A lone phenylalanine is the only aromatic residue in this binding site on a Eubacteriales protein of the ribosomal protein L7Ae/L30e/S12e/Gadd45 family. Around it, helices and loops present aliphatic and polar side chains, many of them positively charged.

Target sequence: MMENRIYQMIALCQKARQLVAGEFAAKQAVLEQEAKLVIIAEDASHNTKKLFNDKSGYRNISCKEWGTKEKLGSILGKEPRAVIAIVDENFAKKIDEMISKSQ

Starting minibinder: QHEEEEDEEFERIERRAEKNLPFKILAYLKELNNGYMSEEEFYRIVRKAAREHRRFKRRVKRRRRRRRRRRRRR

The two are predicted to dock like this:
């Protein structure tokens, strides 16, 4: 129930054009300080998790391990995605709060 | 002359519709975050806006196809 609401909010964020998906795009958003929240799929590789936790942590960007590659990809109409980055502060705040409450 | 003006208007309408939906979603989210709107109200108004946006885009796409067909006829 809460899981589905989080996926729905992420899909709306994409409709509002306030997210980037995929490791390359998300890394660029983090390095350029455009990312406000990073979501790493729980089934992402160890290297992916380490990279994004380190890069985000250094920059004080919130980073959460949540969801699966398959579901993140499918709600965005894409192939499985290990990482997405939210670039709007209002969407980031809402989604971050929802994930925190679910964990 | 008239066709050129219609094409320019069509492009303006298409750009406006494309910009409006993302902007509306962001505005509604701010209201939700600030407590001026319930989650139920938020999803209802967003779904309505998205439906209207899709209907508008379909009308625009059909008009573009019809204009392209008329221009290709000899």
């Amino acid at each position: 129930m809460m899981e589905n609401r989080i996926y729905q909010m992420i899909a709306l964020c994409q409709k509002a054009r306030q997210l980037v998906a995929g490791e390359f795009a998300a890394k660029q958003a983090v390095l350029e300080q455009e990312a406000k929240l990073v979501i790493i799929a729980e089934d992402a590789s160890h290297n992916t998790k380490k990279l994004f936790n380190d890069k985000s942590g250094y920059r004080n960007i919130s980073c959460k391990e949540w969801g699966t590659k398959e579901k993140l990809g499918s709600i965005l109409g894409k192939e499985p995605r290990a990482v997405i980055a939210i670039v709007d502060e209002n969407f980031a705040k809402k989604i971050d709060e929802m994930i925190s409450k679910s964990q | 002359q008239h066709e050129e003006e219609e094409d320019e208007e069509f492009e303006r309408i298409e750009r406006r519709a494309e910009k409006n939906l993302p902007f509306k979603i962001l505005a509604y989210l701010k209201e939700l975050n600030n407590g001026y709107m319930s989650e139920e109200e938020f999803y209802r108004i967003v779904r309505k806006a998205a439906r209207e946006h899709r209907r508008f885009k379909r009308r625009v796409k059909r008009r573009r196809r019809r204009r392209r067909r008329r221009r290709r006829r000899r």

Initially, the binder's first helix laid I25, L26 and L29 against that phenylalanine, target F91, while P22 touched target A16 and R17. Its second helix covered target L12 with F42, Y43 and V46. Binder E18 formed a salt bridge with target R17, and binder E39 paired with target R5 and K94.

All structures and effects here were computed, by comparing predicted interfaces, and none was measured. Each variant mutated the parent, meaning the best binder up to that point.

## Variant 1: positions 29 and 33

L29→F + N33→Y gave a far poorer predicted binder, with no reliable pose. L29 had fitted against target N90, F91 and K94, and N33 had hydrogen-bonded to the backbone of target N90. Two aromatic rings may have been too much for this spot.

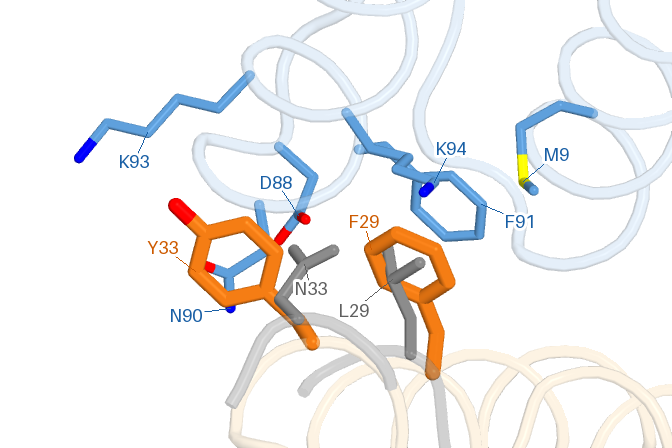
L29→F + N33→Y near target N90, F91 and K94, with old side chains gray, new ones orange and target residues blue. Throughout, dashed lines are the polar contacts of just the one model drawn; some don't hold up in repeat predictions, and the text doesn't count them.

## Variant 2: positions 22 and 39

With P22→Y + E39→A, the modelled interface deteriorated sharply, and the binder could not be placed with confidence. Tyrosine put a large ring where proline had met target A16 and R17, while alanine could not replace E39's salt bridges. Either could have been responsible.

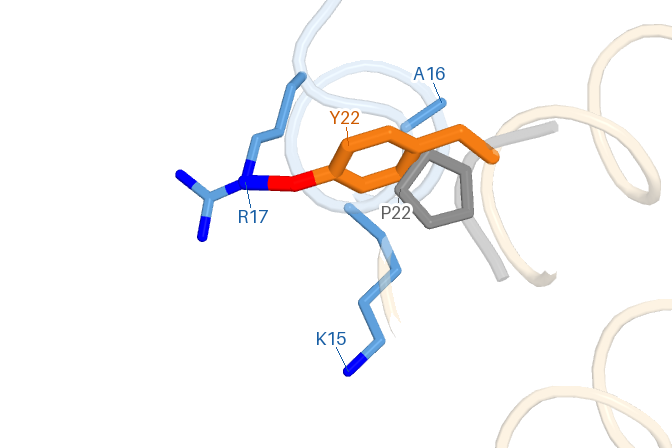
P22→Y beside target K15, A16 and R17.

## Variant 3: positions 18 and 22

E18→S + P22→F came out far behind in the prediction, again without a dependable pose. Serine removed the charge that had paired with target R17, and phenylalanine added bulk next door, so both changes may have disturbed the same edge of the site.

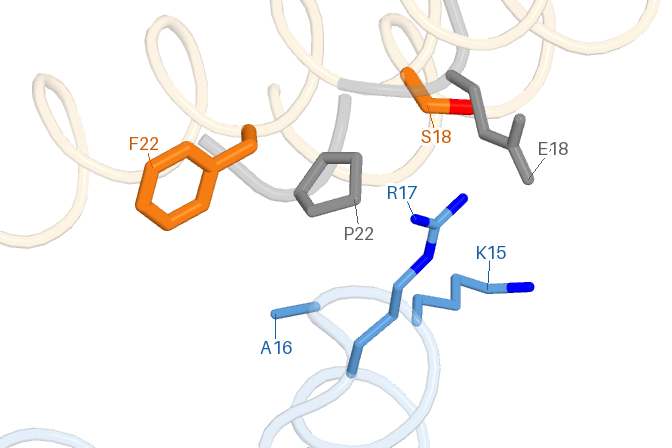
P22→F + E18→S, overlaid on the parent's pose, near target K15, A16 and R17.

## Variant 4: positions 22 and 30

P22→W + K30→N was expected to be a much weaker binder. Tryptophan touched target A16 and Q18, and N30 only grazed target N90, where lysine had rested. Binder I25 traded target K15, A16 and F91 for L12, suggesting that the large ring displaced the first helix.

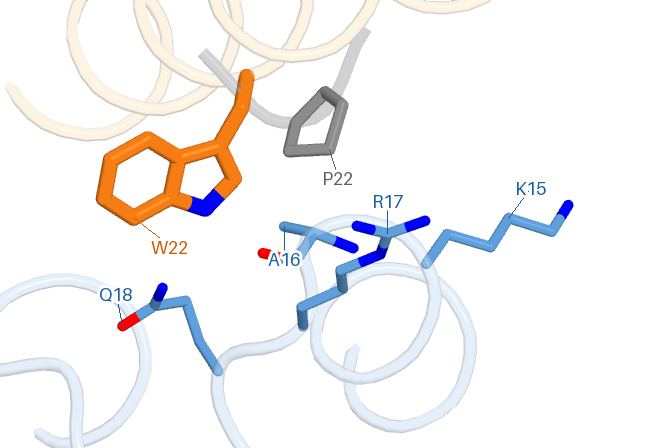
P22→W with target K15, A16, R17 and Q18.

## Variant 5: positions 22 and 25

P22→Q + I25→N was predicted to impair binding severely and yielded no trustworthy pose. I25 had covered target K15, A16 and F91. Asparagine's polar amide is a poor substitute on such a surface, although the glutamine may also have contributed.

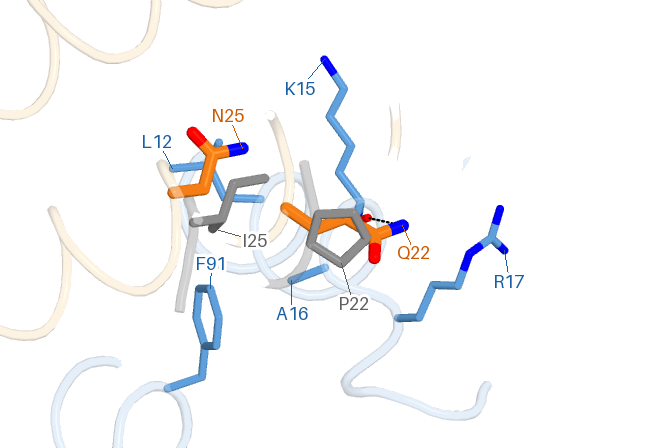
P22→Q + I25→N near target K15, A16, R17 and F91.

## Variant 6: positions 30 and 42

K30→T + F42→V fell far behind in the prediction, leaving the binder's position uncertain. F42 had spanned target M9 and L12, and valine was probably too short to do the same. Threonine also removed the long side chain that had reached target N90.

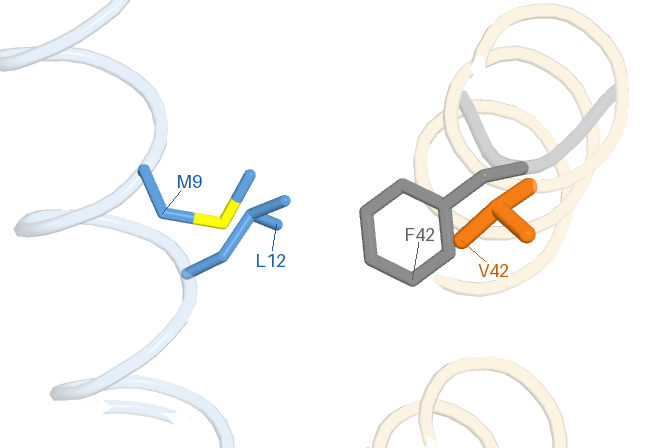
F42→V, overlaid on the parent's pose, with target M9 and L12.

## Variant 7: positions 22 and 29

P22→K + L29→I was a better predicted binder and became the parent. I29 kept leucine's contacts with target N90, F91 and K94 and added M9, perhaps because its branching suited the pocket. K22 still touched target A16, and replacing proline may have eased the helix. These changes apparently outweighed losing contact with target R17, including E18's salt bridge, and Y43's packing on target L12.

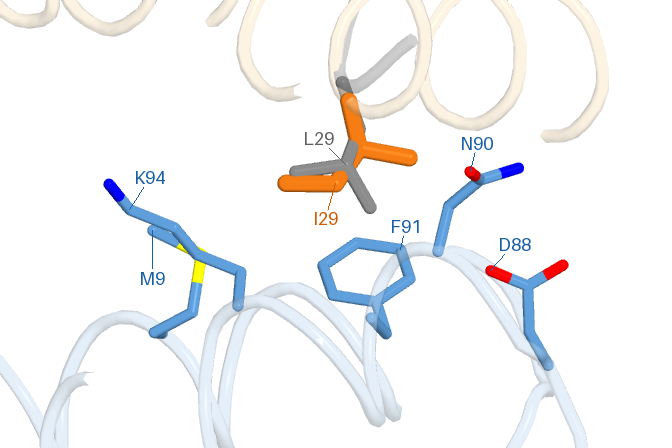
L29→I among target M9, N90, F91 and K94.

## Variant 8: positions 32 and 42

L32→Q + F42→I made for a far poorer predicted binder that lacked a reliable pose. L32 had leaned on target K94. Isoleucine kept position 42 hydrophobic, but may have lacked the ring's reach across target M9 and L12.

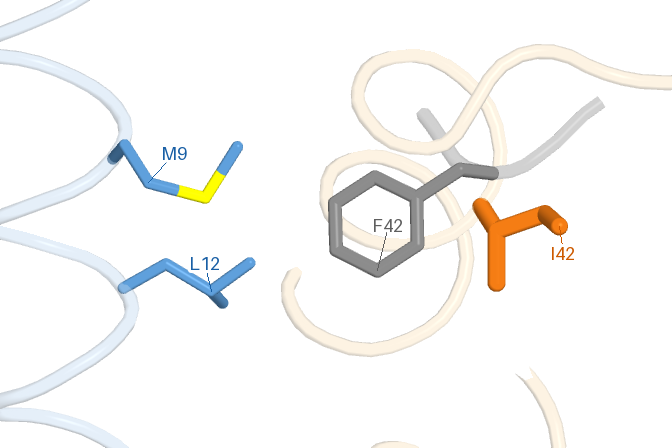
F42→I, overlaid on the parent's pose, beside target M9 and L12.

## Variant 9: positions 26 and 39

The modelled interface deteriorated badly with L26→S + E39→Y. Leucine had covered target A16, Q18 and F91, whereas serine merely brushed N90. Tyrosine lay against target R5 without glutamate's salt bridges. The binder shifted, and new polar links from K22 and N33 seemingly could not repay the lost packing, including I25's on target K15 and A16.

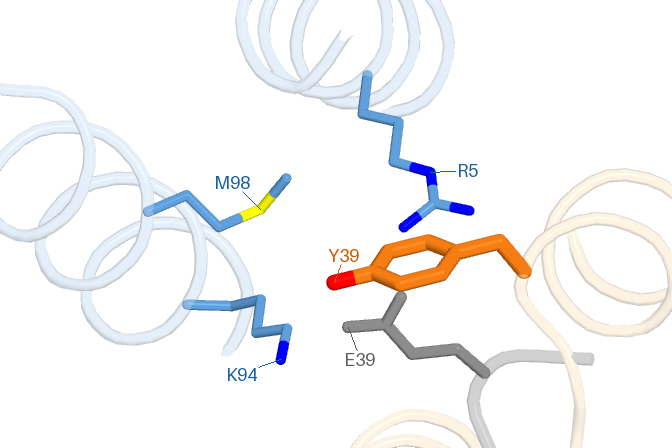
E39→Y near target R5, K94 and M98.

## Variant 10: positions 29 and 39

I29→T + E39→D was expected to be a much weaker binder. Threonine kept target N90 and F91 but lost M9 and K94, and aspartate paired with target K94 but no longer R5. Both side chains were shorter, so reach probably mattered even where branching or charge was preserved.

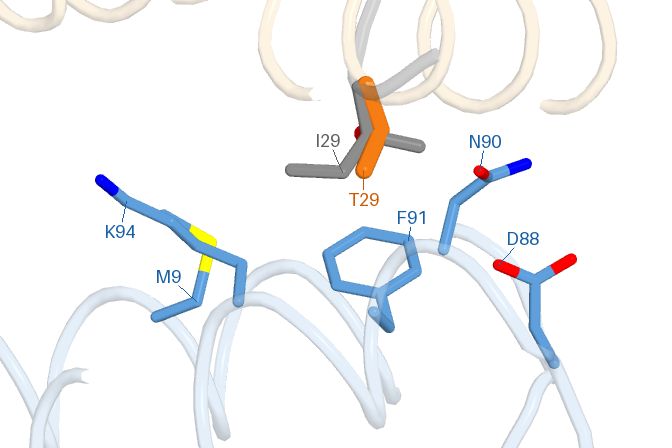
I29→T with target M9, N90, F91 and K94.

## Variant 11: positions 21 and 42

L21→A + F42→V was predicted to impair binding heavily, and no convincing pose emerged. Alanine trimmed a leucine that had rested on target K15. Shrinking F42 had now accompanied a lost pose with different partner mutations, which pointed to the ring as an anchor.

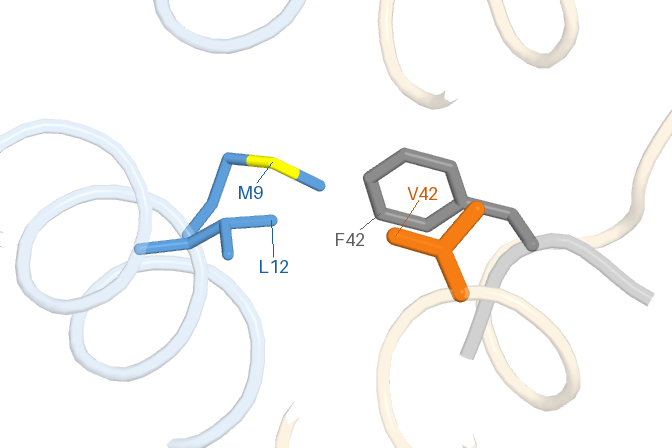
F42→V next to target M9 and L12.

## Variant 12: positions 26 and 32

L26→N + L32→K came out far behind in the prediction, with the pose unresolved. Asparagine put a polar group where leucine had met target F91, and lysine brought a positive charge beside target K94. Both were plausible liabilities.

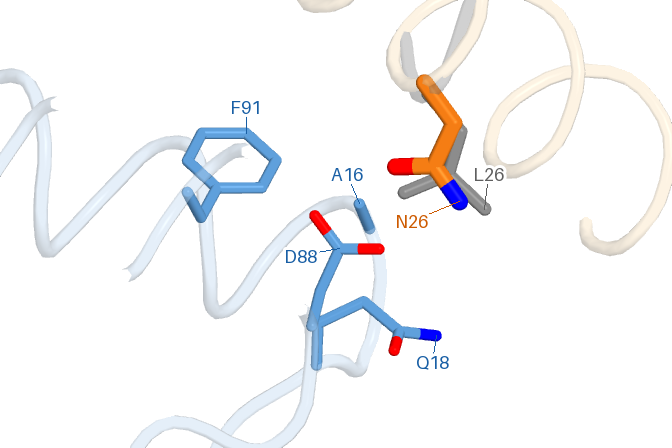
L26→N, overlaid on the parent's pose, near target A16, Q18, D88 and F91.

## Variant 13: positions 30 and 32

K30→Q + L32→Q was a poorer predicted binder. Q30 lost touch with target N90, while Q32 replaced packing on target K94 with a hydrogen bond. Even the return of E18's salt bridge to target R17 did not compensate. Since L32→Q retained a pose here, F42→I was the likelier cause of variant 8's collapse.

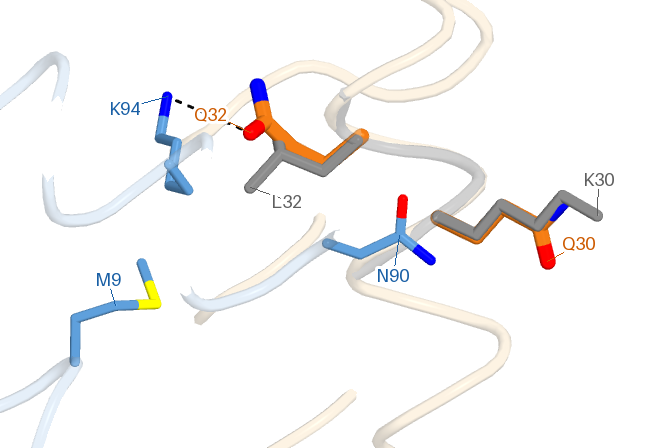
L32→Q + K30→Q with target M9, N90 and K94.

## Variant 14: positions 25 and 43

I25→L + Y43→F was predicted to improve binding, and both mutations were carried forward. Tyrosine had only skimmed target R5 and M9, whereas phenylalanine settled against R5, Q8 and M9, perhaps fitting more closely without the hydroxyl. L25 kept target K15 and A16 but gave up L12 and F91, and E39 lost its bridge to target K94. The contacts thus pointed toward F43, though it was never tested alone.

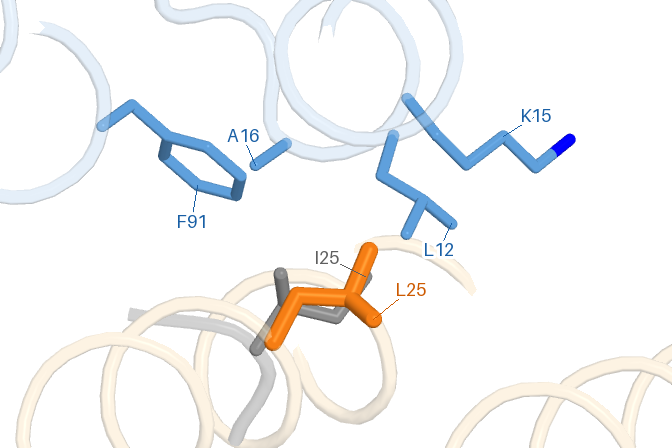
I25→L among target L12, K15, A16 and F91.

## Variant 15: positions 46 and 54

With V46→A + R54→D, the modelled interface improved, making this the new parent. Arginine had made no lasting contact, but aspartate formed a salt bridge with target K15, a sensible charge reversal facing a basic site. Alanine still touched target L12, and its smaller size may have let F43 reach that leucine too.

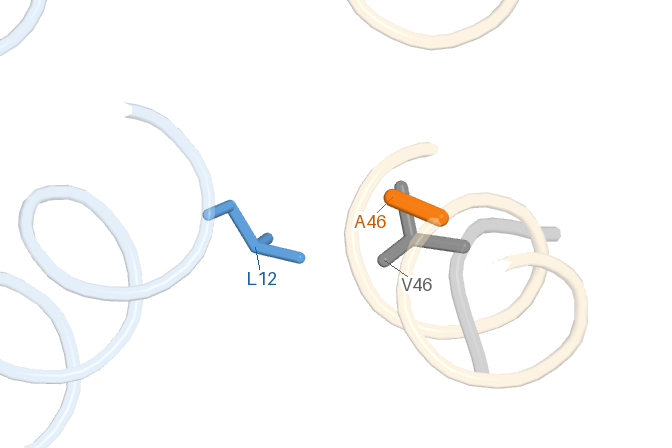
V46→A beside target L12.

## Variant 16: positions 25 and 26

L25→E + L26→M was expected to be a far weaker binder. Methionine preserved leucine's contacts with target Q18, D88 and F91. Glutamate exchanged packing on target K15 and A16 for a hydrogen bond to the A16 backbone, making it the likelier culprit, since partly burying a charge is costly.

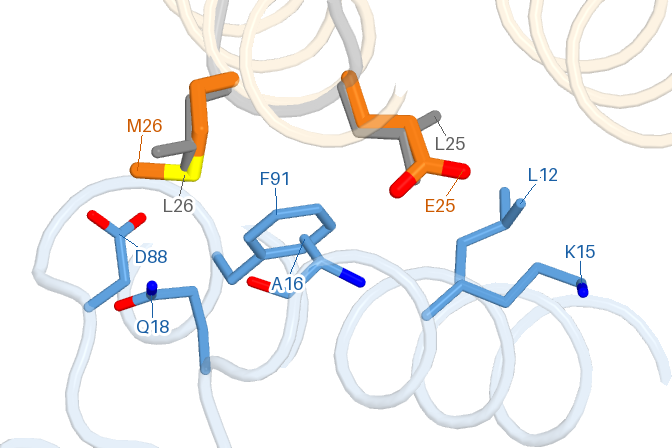
L26→M + L25→E near target K15, A16, Q18, D88 and F91.

## Variant 17: positions 18 and 25

E18→R + L25→R gave a much poorer predicted binder. R18 hardly met target R17, glutamate's salt-bridge partner. R25 still lay on target K15 and A16, but D54's bridge to that lysine disappeared, as did N33's packing on target K94. Repulsion between positive charges was a likely cause.

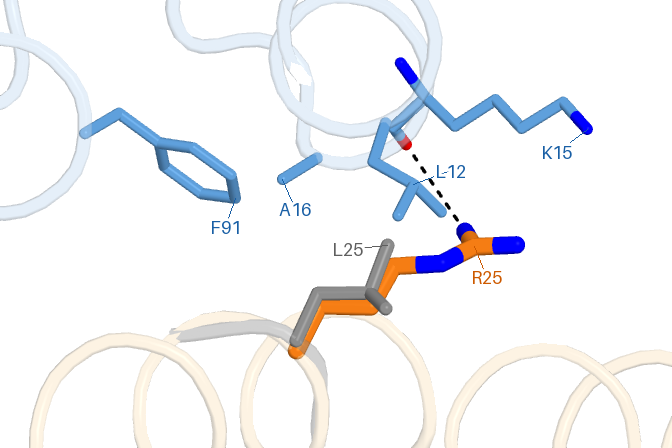
L25→R with target L12, K15, A16 and F91.

## Variant 18: positions 22 and 60

K22→R + V60→L left predicted binding essentially unchanged, and the parent was kept. Arginine rested on target A16 as lysine had, and position 60 made no sustained contact with either side chain.

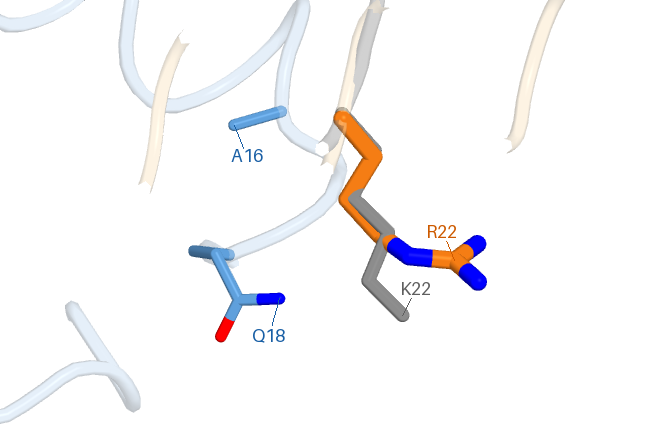
K22→R near target A16 and Q18.

## What the target asks of a binder

The best design was variant 15, a far better predicted binder than the start, with a confidently modelled interface. It carried P22→K + I25→L + L29→I + Y43→F + V46→A + R54→D.

Its sequence: QHEEEEDEEFERIERRAEKNLKFKLLAYIKELNNGYMSEEEFFRIARKAAREHDRFKRRVKRRRRRRRRRRRRR

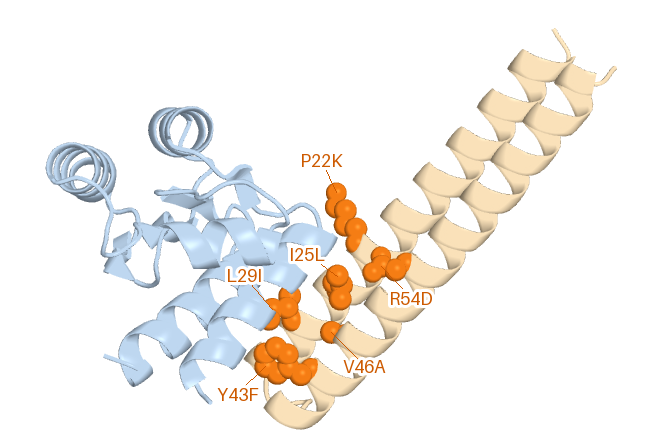
The final complex, with the target pale blue, the binder pale orange and side chains that differ from the start as orange spheres.

Because mutations came in pairs, individual preferences remain inferences. The predictions favor an aliphatic face on the binder's first helix: L21 on target K15, L25 on target K15 and A16, L26 and I29 around target F91, and L32 along target K94. On the second helix, they favor F42 and F43 over target M9 and L12, with a small A46 alongside.

At the rim, they favor acidic E18, E39 and D54 opposite target R17, R5 and K15, with N33 hydrogen-bonding to the backbone of target N90. Lysine or arginine suits binder position 22. They argue against aromatic rings at binder positions 22 and 29, polar or charged replacements at 25, 26, 29 and 32, replacing K30, giving up the acids, and above all shrinking F42.